Antibody variants against a Streptomyces WXG100 protein

The target is a WXG100 family type VII secretion target from Streptomyces, with the sequence: MPGLTRSEESATRNGISSTEEAFSNIQVCRQDVENTKMNLGNSYGGSDGKKYQELLQQWDDQAEVISKNLNDVISTLNETLRQNNLTQGSQQEAVDQEFSQAQSIFDSLRG

The starting antibody Fv, numbered sequentially along each chain, is: VH: EVTLKESGPALVKPTQTLTLTCTFSGFSLSRKRMAVGWIRQPPGKALEWLANIDKDDEKSYNPSLKNRLTISKDTSKNQVVLTMTNMDPVDTATYYCARKLWDTYDVWGQGTMVTVSS VL: DIQMTQSPSSLSASVGDRVTITCLASEDVYLWLAWYQQKPGKAPKLLIYAASVLQSGVPSRFSGSGSGTDYTLTISSLQPEDFATYYCQQGDKTPYTFGGGTKVEIK

All structures and effects of edits described here come from computational prediction, not from measurement.

1. Problem: What does light-chain L31->I, in CDR-L1, do to the starting design? Solution: It is predicted to impair binding severely. The leucine rests against target F23, whereas the isoleucine candidate cannot be placed reliably on the target. The side chains are equal in size and similarly hydrophobic, so the likely cause is shape: isoleucine branches closer to the backbone. The start remains the running best.

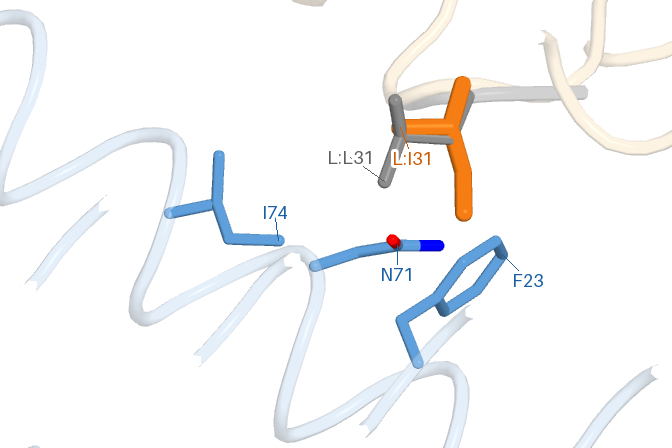
Light-chain L31->I is overlaid on the earlier design's pose, with the old side chain gray, the new one orange and target F23, N71 and I74 blue. Throughout, dashed lines are the polar contacts of just the one model drawn; the text follows the consensus of the predictions, so the two can differ.

2. Problem: How does heavy-chain L101->P, in CDR-H3, fare? Solution: It is expected to reduce affinity and is not kept. The leucine lies against target E34, and with proline no dependable binding pose emerges. Proline has less reach and restricts the backbone, so it may both give up that contact and distort the loop.

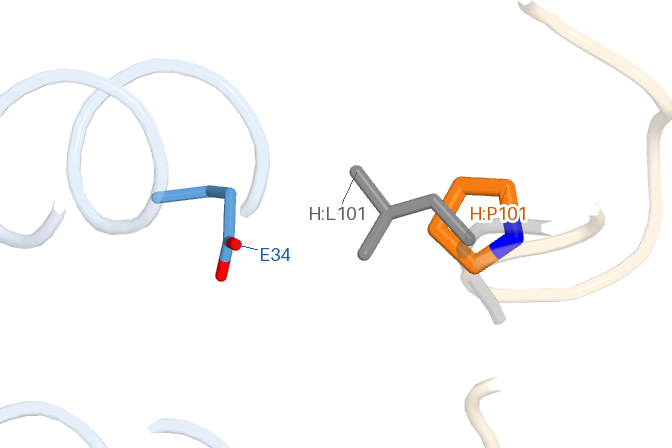
Heavy-chain L101->P is shown with target E34.

3. Problem: What follows from heavy-chain K32->L, in CDR-H1? Solution: The edit is predicted to diminish binding, so lysine stays. That lysine lies along target Q57 and forms a salt bridge with target D61. The candidate's placement is uncertain, but leucine cannot pair with an acid, which suggests that the positive charge matters here.

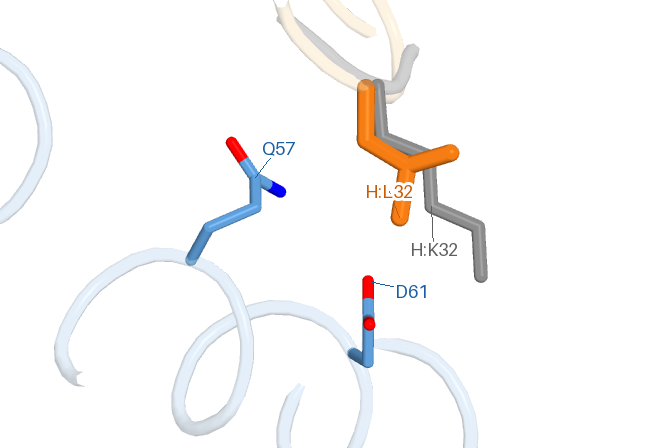
Heavy-chain K32->L appears beside target Q57 and D61.

4. Problem: What is the effect of heavy-chain R99->W, in CDR-H3? Solution: It is predicted to impair binding, leaving the start as the running best. The arginine only grazes target M38, and the tryptophan candidate has no trustworthy pose. So faint a contact does not explain the result; the bulky ring may instead disturb the base of the loop.

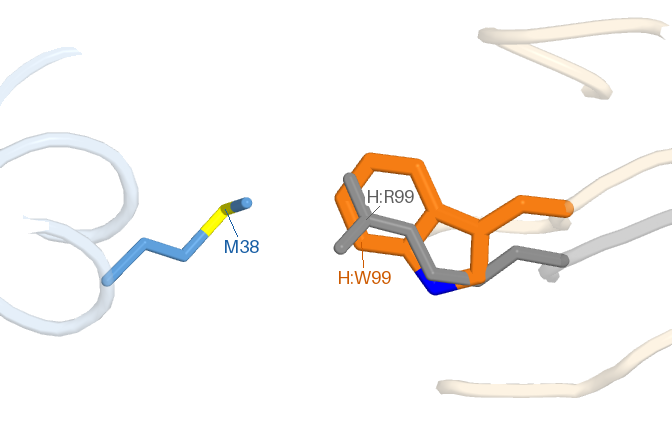
Heavy-chain R99->W is drawn with target M38.

5. Problem: How does heavy-chain R31->Q, in CDR-H1, compare with the running best? Solution: It is expected to enhance affinity, and the candidate becomes the running best. The arginine forms a salt bridge with target E34 but also sits near the positive charge of target K37. Neutral glutamine rests against E34 and hydrogen-bonds to K37. Replacing a repulsion with a hydrogen bond appears to be worth more than the lost salt bridge.

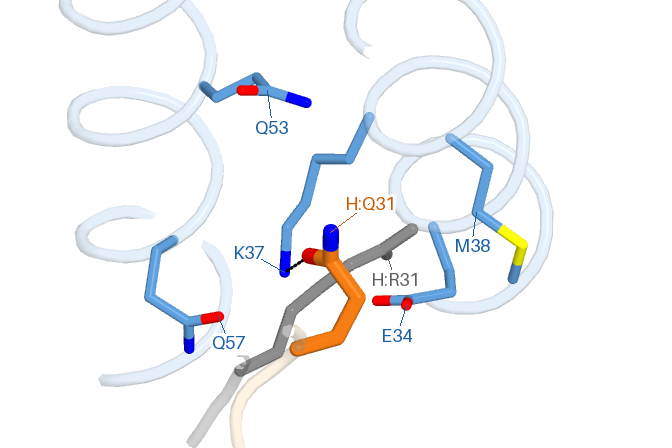
Heavy-chain R31->Q is shown among target E34, K37, M38, Q53 and Q57.

6. Problem: With that glutamine carried forward, what does heavy-chain R33->K, in CDR-H1, do? Solution: Predicted binding is about the same, and arginine is retained. The arginine forms salt bridges with target D60 and D61 and touches target E64, though it lies near the like charge of target R30. Lysine trades all this for a salt bridge with E64. Elsewhere, heavy-chain Q31 and M34 gain packing against target K37 and M38 respectively, while light-chain Y30 loses touch with target S75. These gains and losses may roughly cancel.

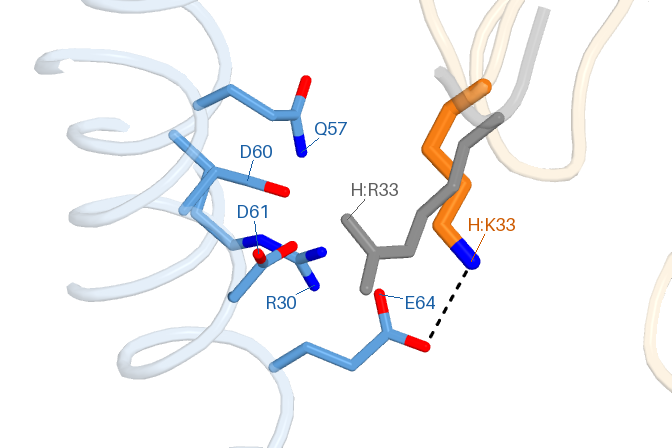
Heavy-chain R33->K appears with target R30, Q57, D60, D61 and E64.

7. Problem: What about heavy-chain R33->G at the same position? Solution: This edit is expected to reduce affinity sharply and is set aside. Glycine has no side chain to reach target D60, D61 or E64, and the candidate finds no reliable pose. Since lysine is tolerated, this acidic patch probably needs a long, positive partner, although extra loop flexibility could also contribute.

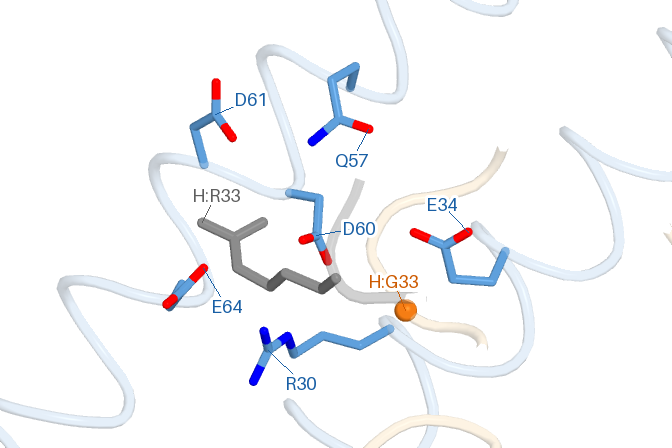
Heavy-chain R33->G is drawn with target R30, E34, Q57, D60, D61 and E64.

8. Problem: What happens with light-chain A50->V, in CDR-L2? Solution: Binding is predicted to diminish, so alanine stays. The alanine sits against target Q27. Valine also reaches target F23 and S24, and light-chain L31 gains contact with target E20. However, heavy-chain R33 loses its salbridge with target D61, and heavy-chain W102 no longer rests on target E34. The added bulk may shift the antibody, gaining local contacts at the cost of more valuable distant ones.

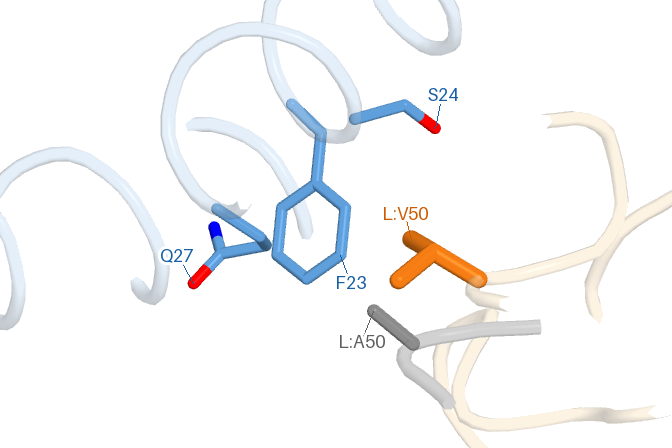
Light-chain A50->V is shown beside target F23, S24 and Q27.

9. Problem: How does heavy-chain R99->Y, in CDR-H3, fare? Solution: It is predicted to impair binding and is not kept. Tyrosine settles against target M38, which arginine only brushes, so the contacts do not account for the loss. With tryptophan also disfavored, arginine may serve the loop's shape or charge in a way these aromatic rings cannot.

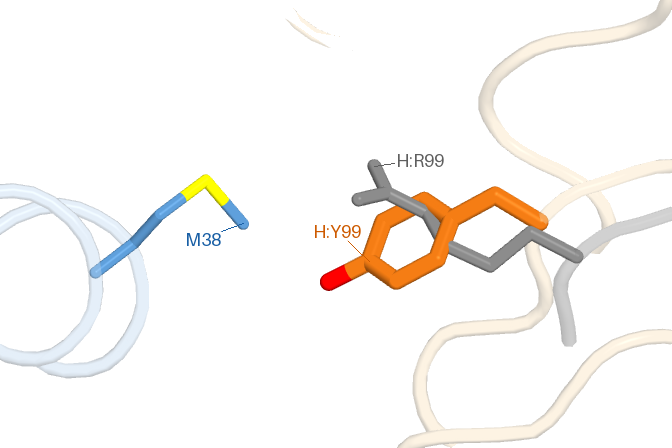
Heavy-chain R99->Y appears with target M38.

10. Problem: What does heavy-chain W102->D, in CDR-H3, do? Solution: Reduced affinity is expected, and the running best stands. The tryptophan spreads across target R30, Q31 and E34 and hydrogen-bonds to target D60, whereas aspartate offers only a salt bridge with R30. Heavy-chain R33 also rearranges, gaining a salt bridge with target E34 and packing against D60, but losing its bridge to target D61 and its contact with E64. A small charged group seems a poor substitute for the broad ring.

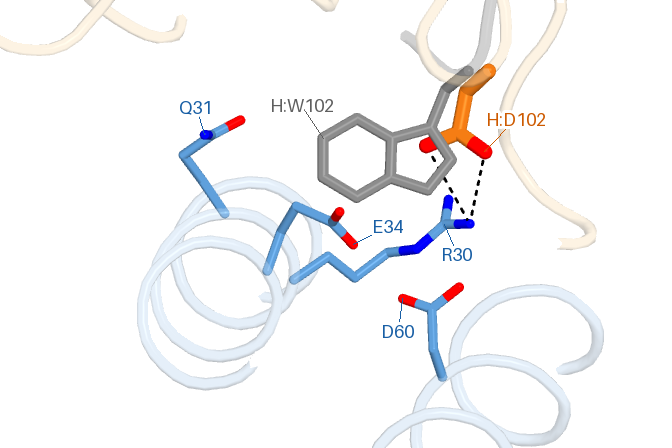
Heavy-chain W102->D is drawn among target R30, Q31, E34 and D60.

11. Problem: What does light-chain L31->I do now that the running best carries heavy-chain Q31? Solution: Once again it is predicted to diminish binding greatly. Leucine lies against target F23, and the isoleucine candidate has no dependable placement. The same result in both backgrounds supports the inference that this site is sensitive to side-chain shape. Leucine stays.

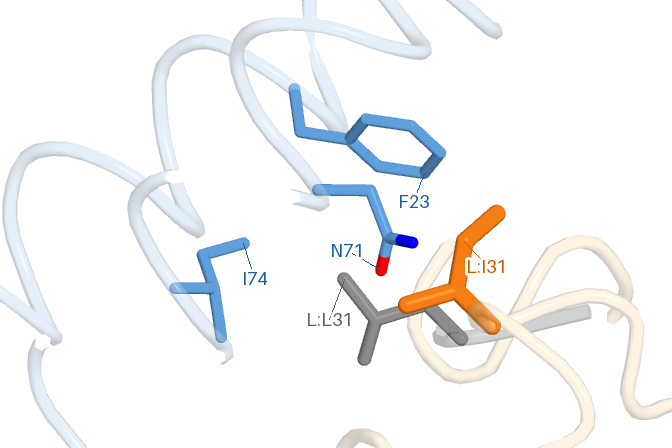
Light-chain L31->I is shown with target F23, N71 and I74.

12. Problem: What is the effect of light-chain Y49->T, in the framework next to CDR-L2? Solution: Expected affinity is essentially unchanged, and the edit is not carried forward. Tyrosine only skims target Q27 and Q31, and threonine keeps just a faint touch on Q31. The ring appears to contribute little to the interface.

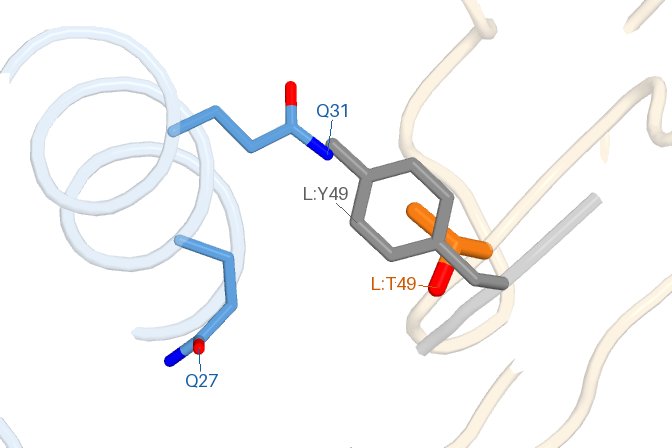
Light-chain Y49->T appears beside target Q27 and Q31.

13. Problem: What follows from light-chain Y30->K, in CDR-L1? Solution: It is predicted to boost binding and joins the running best. The tyrosine lies against target N71 and S75 and has a backbone hydrogen bond with N71. Lysine keeps the N71 interactions but gives up S75, so the contacts alone do not explain the gain. One possibility is a longer-range attraction to nearby acidic residues such as target D72, though no salt bridge is modelled.

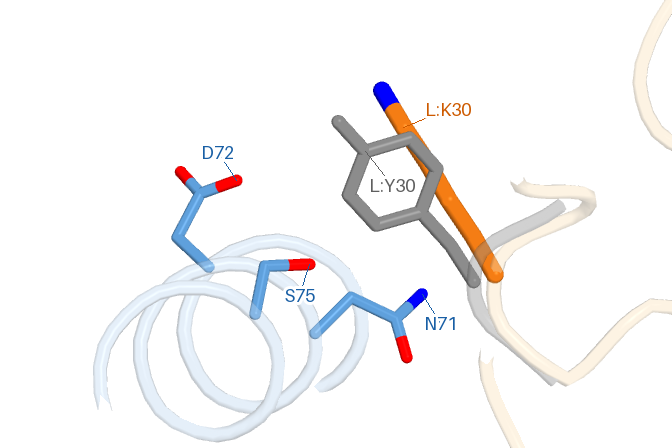
Light-chain Y30->K is drawn with target N71, D72 and S75.

14. Problem: How does light-chain V53->I, in CDR-L2, compare with the running best? Solution: Predicted binding holds about level, so valine stays. Valine rests on target S24 and V28, and isoleucine keeps these contacts while extending to target Q27. There seems to be room for the extra carbon, but little benefit in filling it.

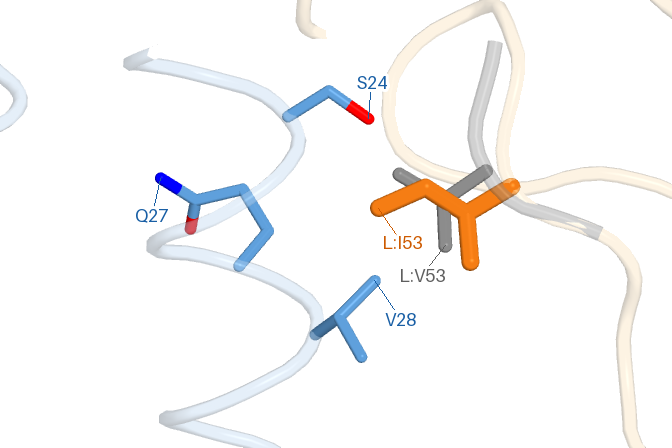
Light-chain V53->I is shown beside target S24, Q27 and V28.

15. Problem: What happens with heavy-chain T104->R, in CDR-H3? Solution: The edit is predicted to improve binding and is carried forward. Threonine makes no lasting contact with the target, whereas arginine hydrogen-bonds to target Q31. Separately, heavy-chain Q31 shows renewed packing against target E34. The longer side chain probably helps by bringing a hydrogen-bond donor to an amide that threonine does not reach.

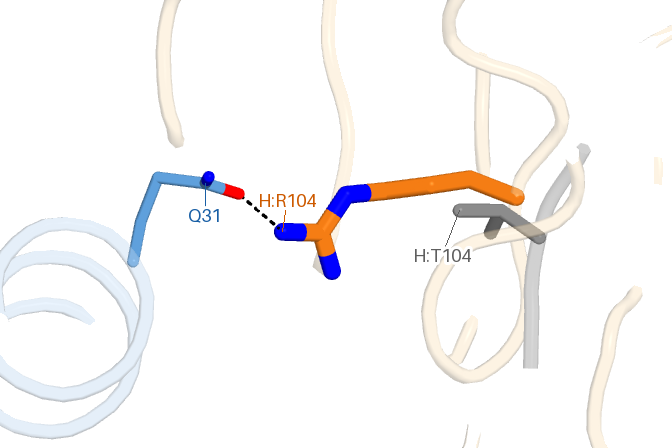
Heavy-chain T104->R appears with target Q31.

The best design overall combines heavy-chain R31->Q, light-chain Y30->K and heavy-chain T104->R. Together these edits are expected to enhance affinity greatly over the start, although the modelled interface is only moderately confident.

Its sequence is: VH: EVTLKESGPALVKPTQTLTLTCTFSGFSLSQKRMAVGWIRQPPGKALEWLANIDKDDEKSYNPSLKNRLTISKDTSKNQVVLTMTNMDPVDTATYYCARKLWDRYDVWGQGTMVTVSS VL: DIQMTQSPSSLSASVGDRVTITCLASEDVKLWLAWYQQKPGKAPKLLIYAASVLQSGVPSRFSGSGSGTDYTLTISSLQPEDFATYYCQQGDKTPYTFGGGTKVEIK

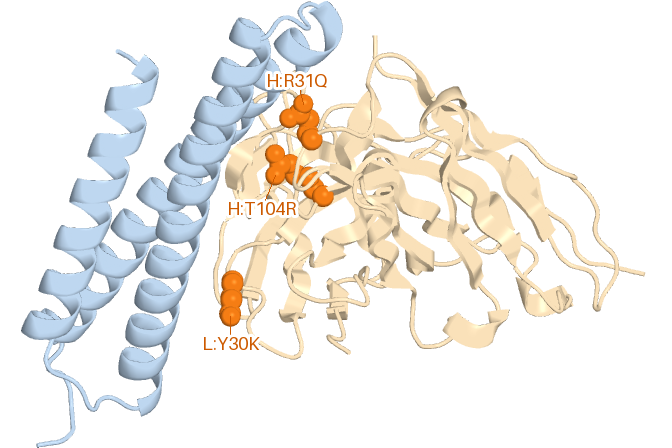
The whole final complex is shown with the target pale blue, the binder pale orange and the side chains that differ from the start as orange spheres.

On the heavy chain, the predictions favor matching the target's local charge. Long, positive side chains at heavy-chain 32 and 33 suit the acidic patch of target D60, D61 and E64, with either arginine or lysine serving at 33. At heavy-chain 31, where target E34 and K37 present opposite charges, neutral glutamine is preferred to arginine. In CDR-H3, the favored arrangement is L101 against target E34, the broad ring of W102 across target R30, Q31 and E34, and a long donor, R104, reaching target Q31.

On the light chain, the predictions favor leucine at 31 against target F23, lysine at 30 beside target N71, and a small alanine at 50 against target Q27. Light-chain 49 accepts tyrosine or threonine, and 53 accepts valine or isoleucine. In the final model, light-chain W32 also lies on target F23 and Q27, and hydrogen bonds link light-chain D28 to target S75, light-chain S52 to target S24, and light-chain S67 to target E20 and N78, though no candidate tests these positions.

The predictions weigh most heavily against isoleucine at light-chain 31 and glycine at heavy-chain 33. They also disfavor valine at light-chain 50 and, on the heavy chain, leucine at 32, tryptophan or tyrosine at 99, proline at 101 and aspartate at 102. Overall they favor side chains whose shape and charge suit their neighbors over those that merely add contact.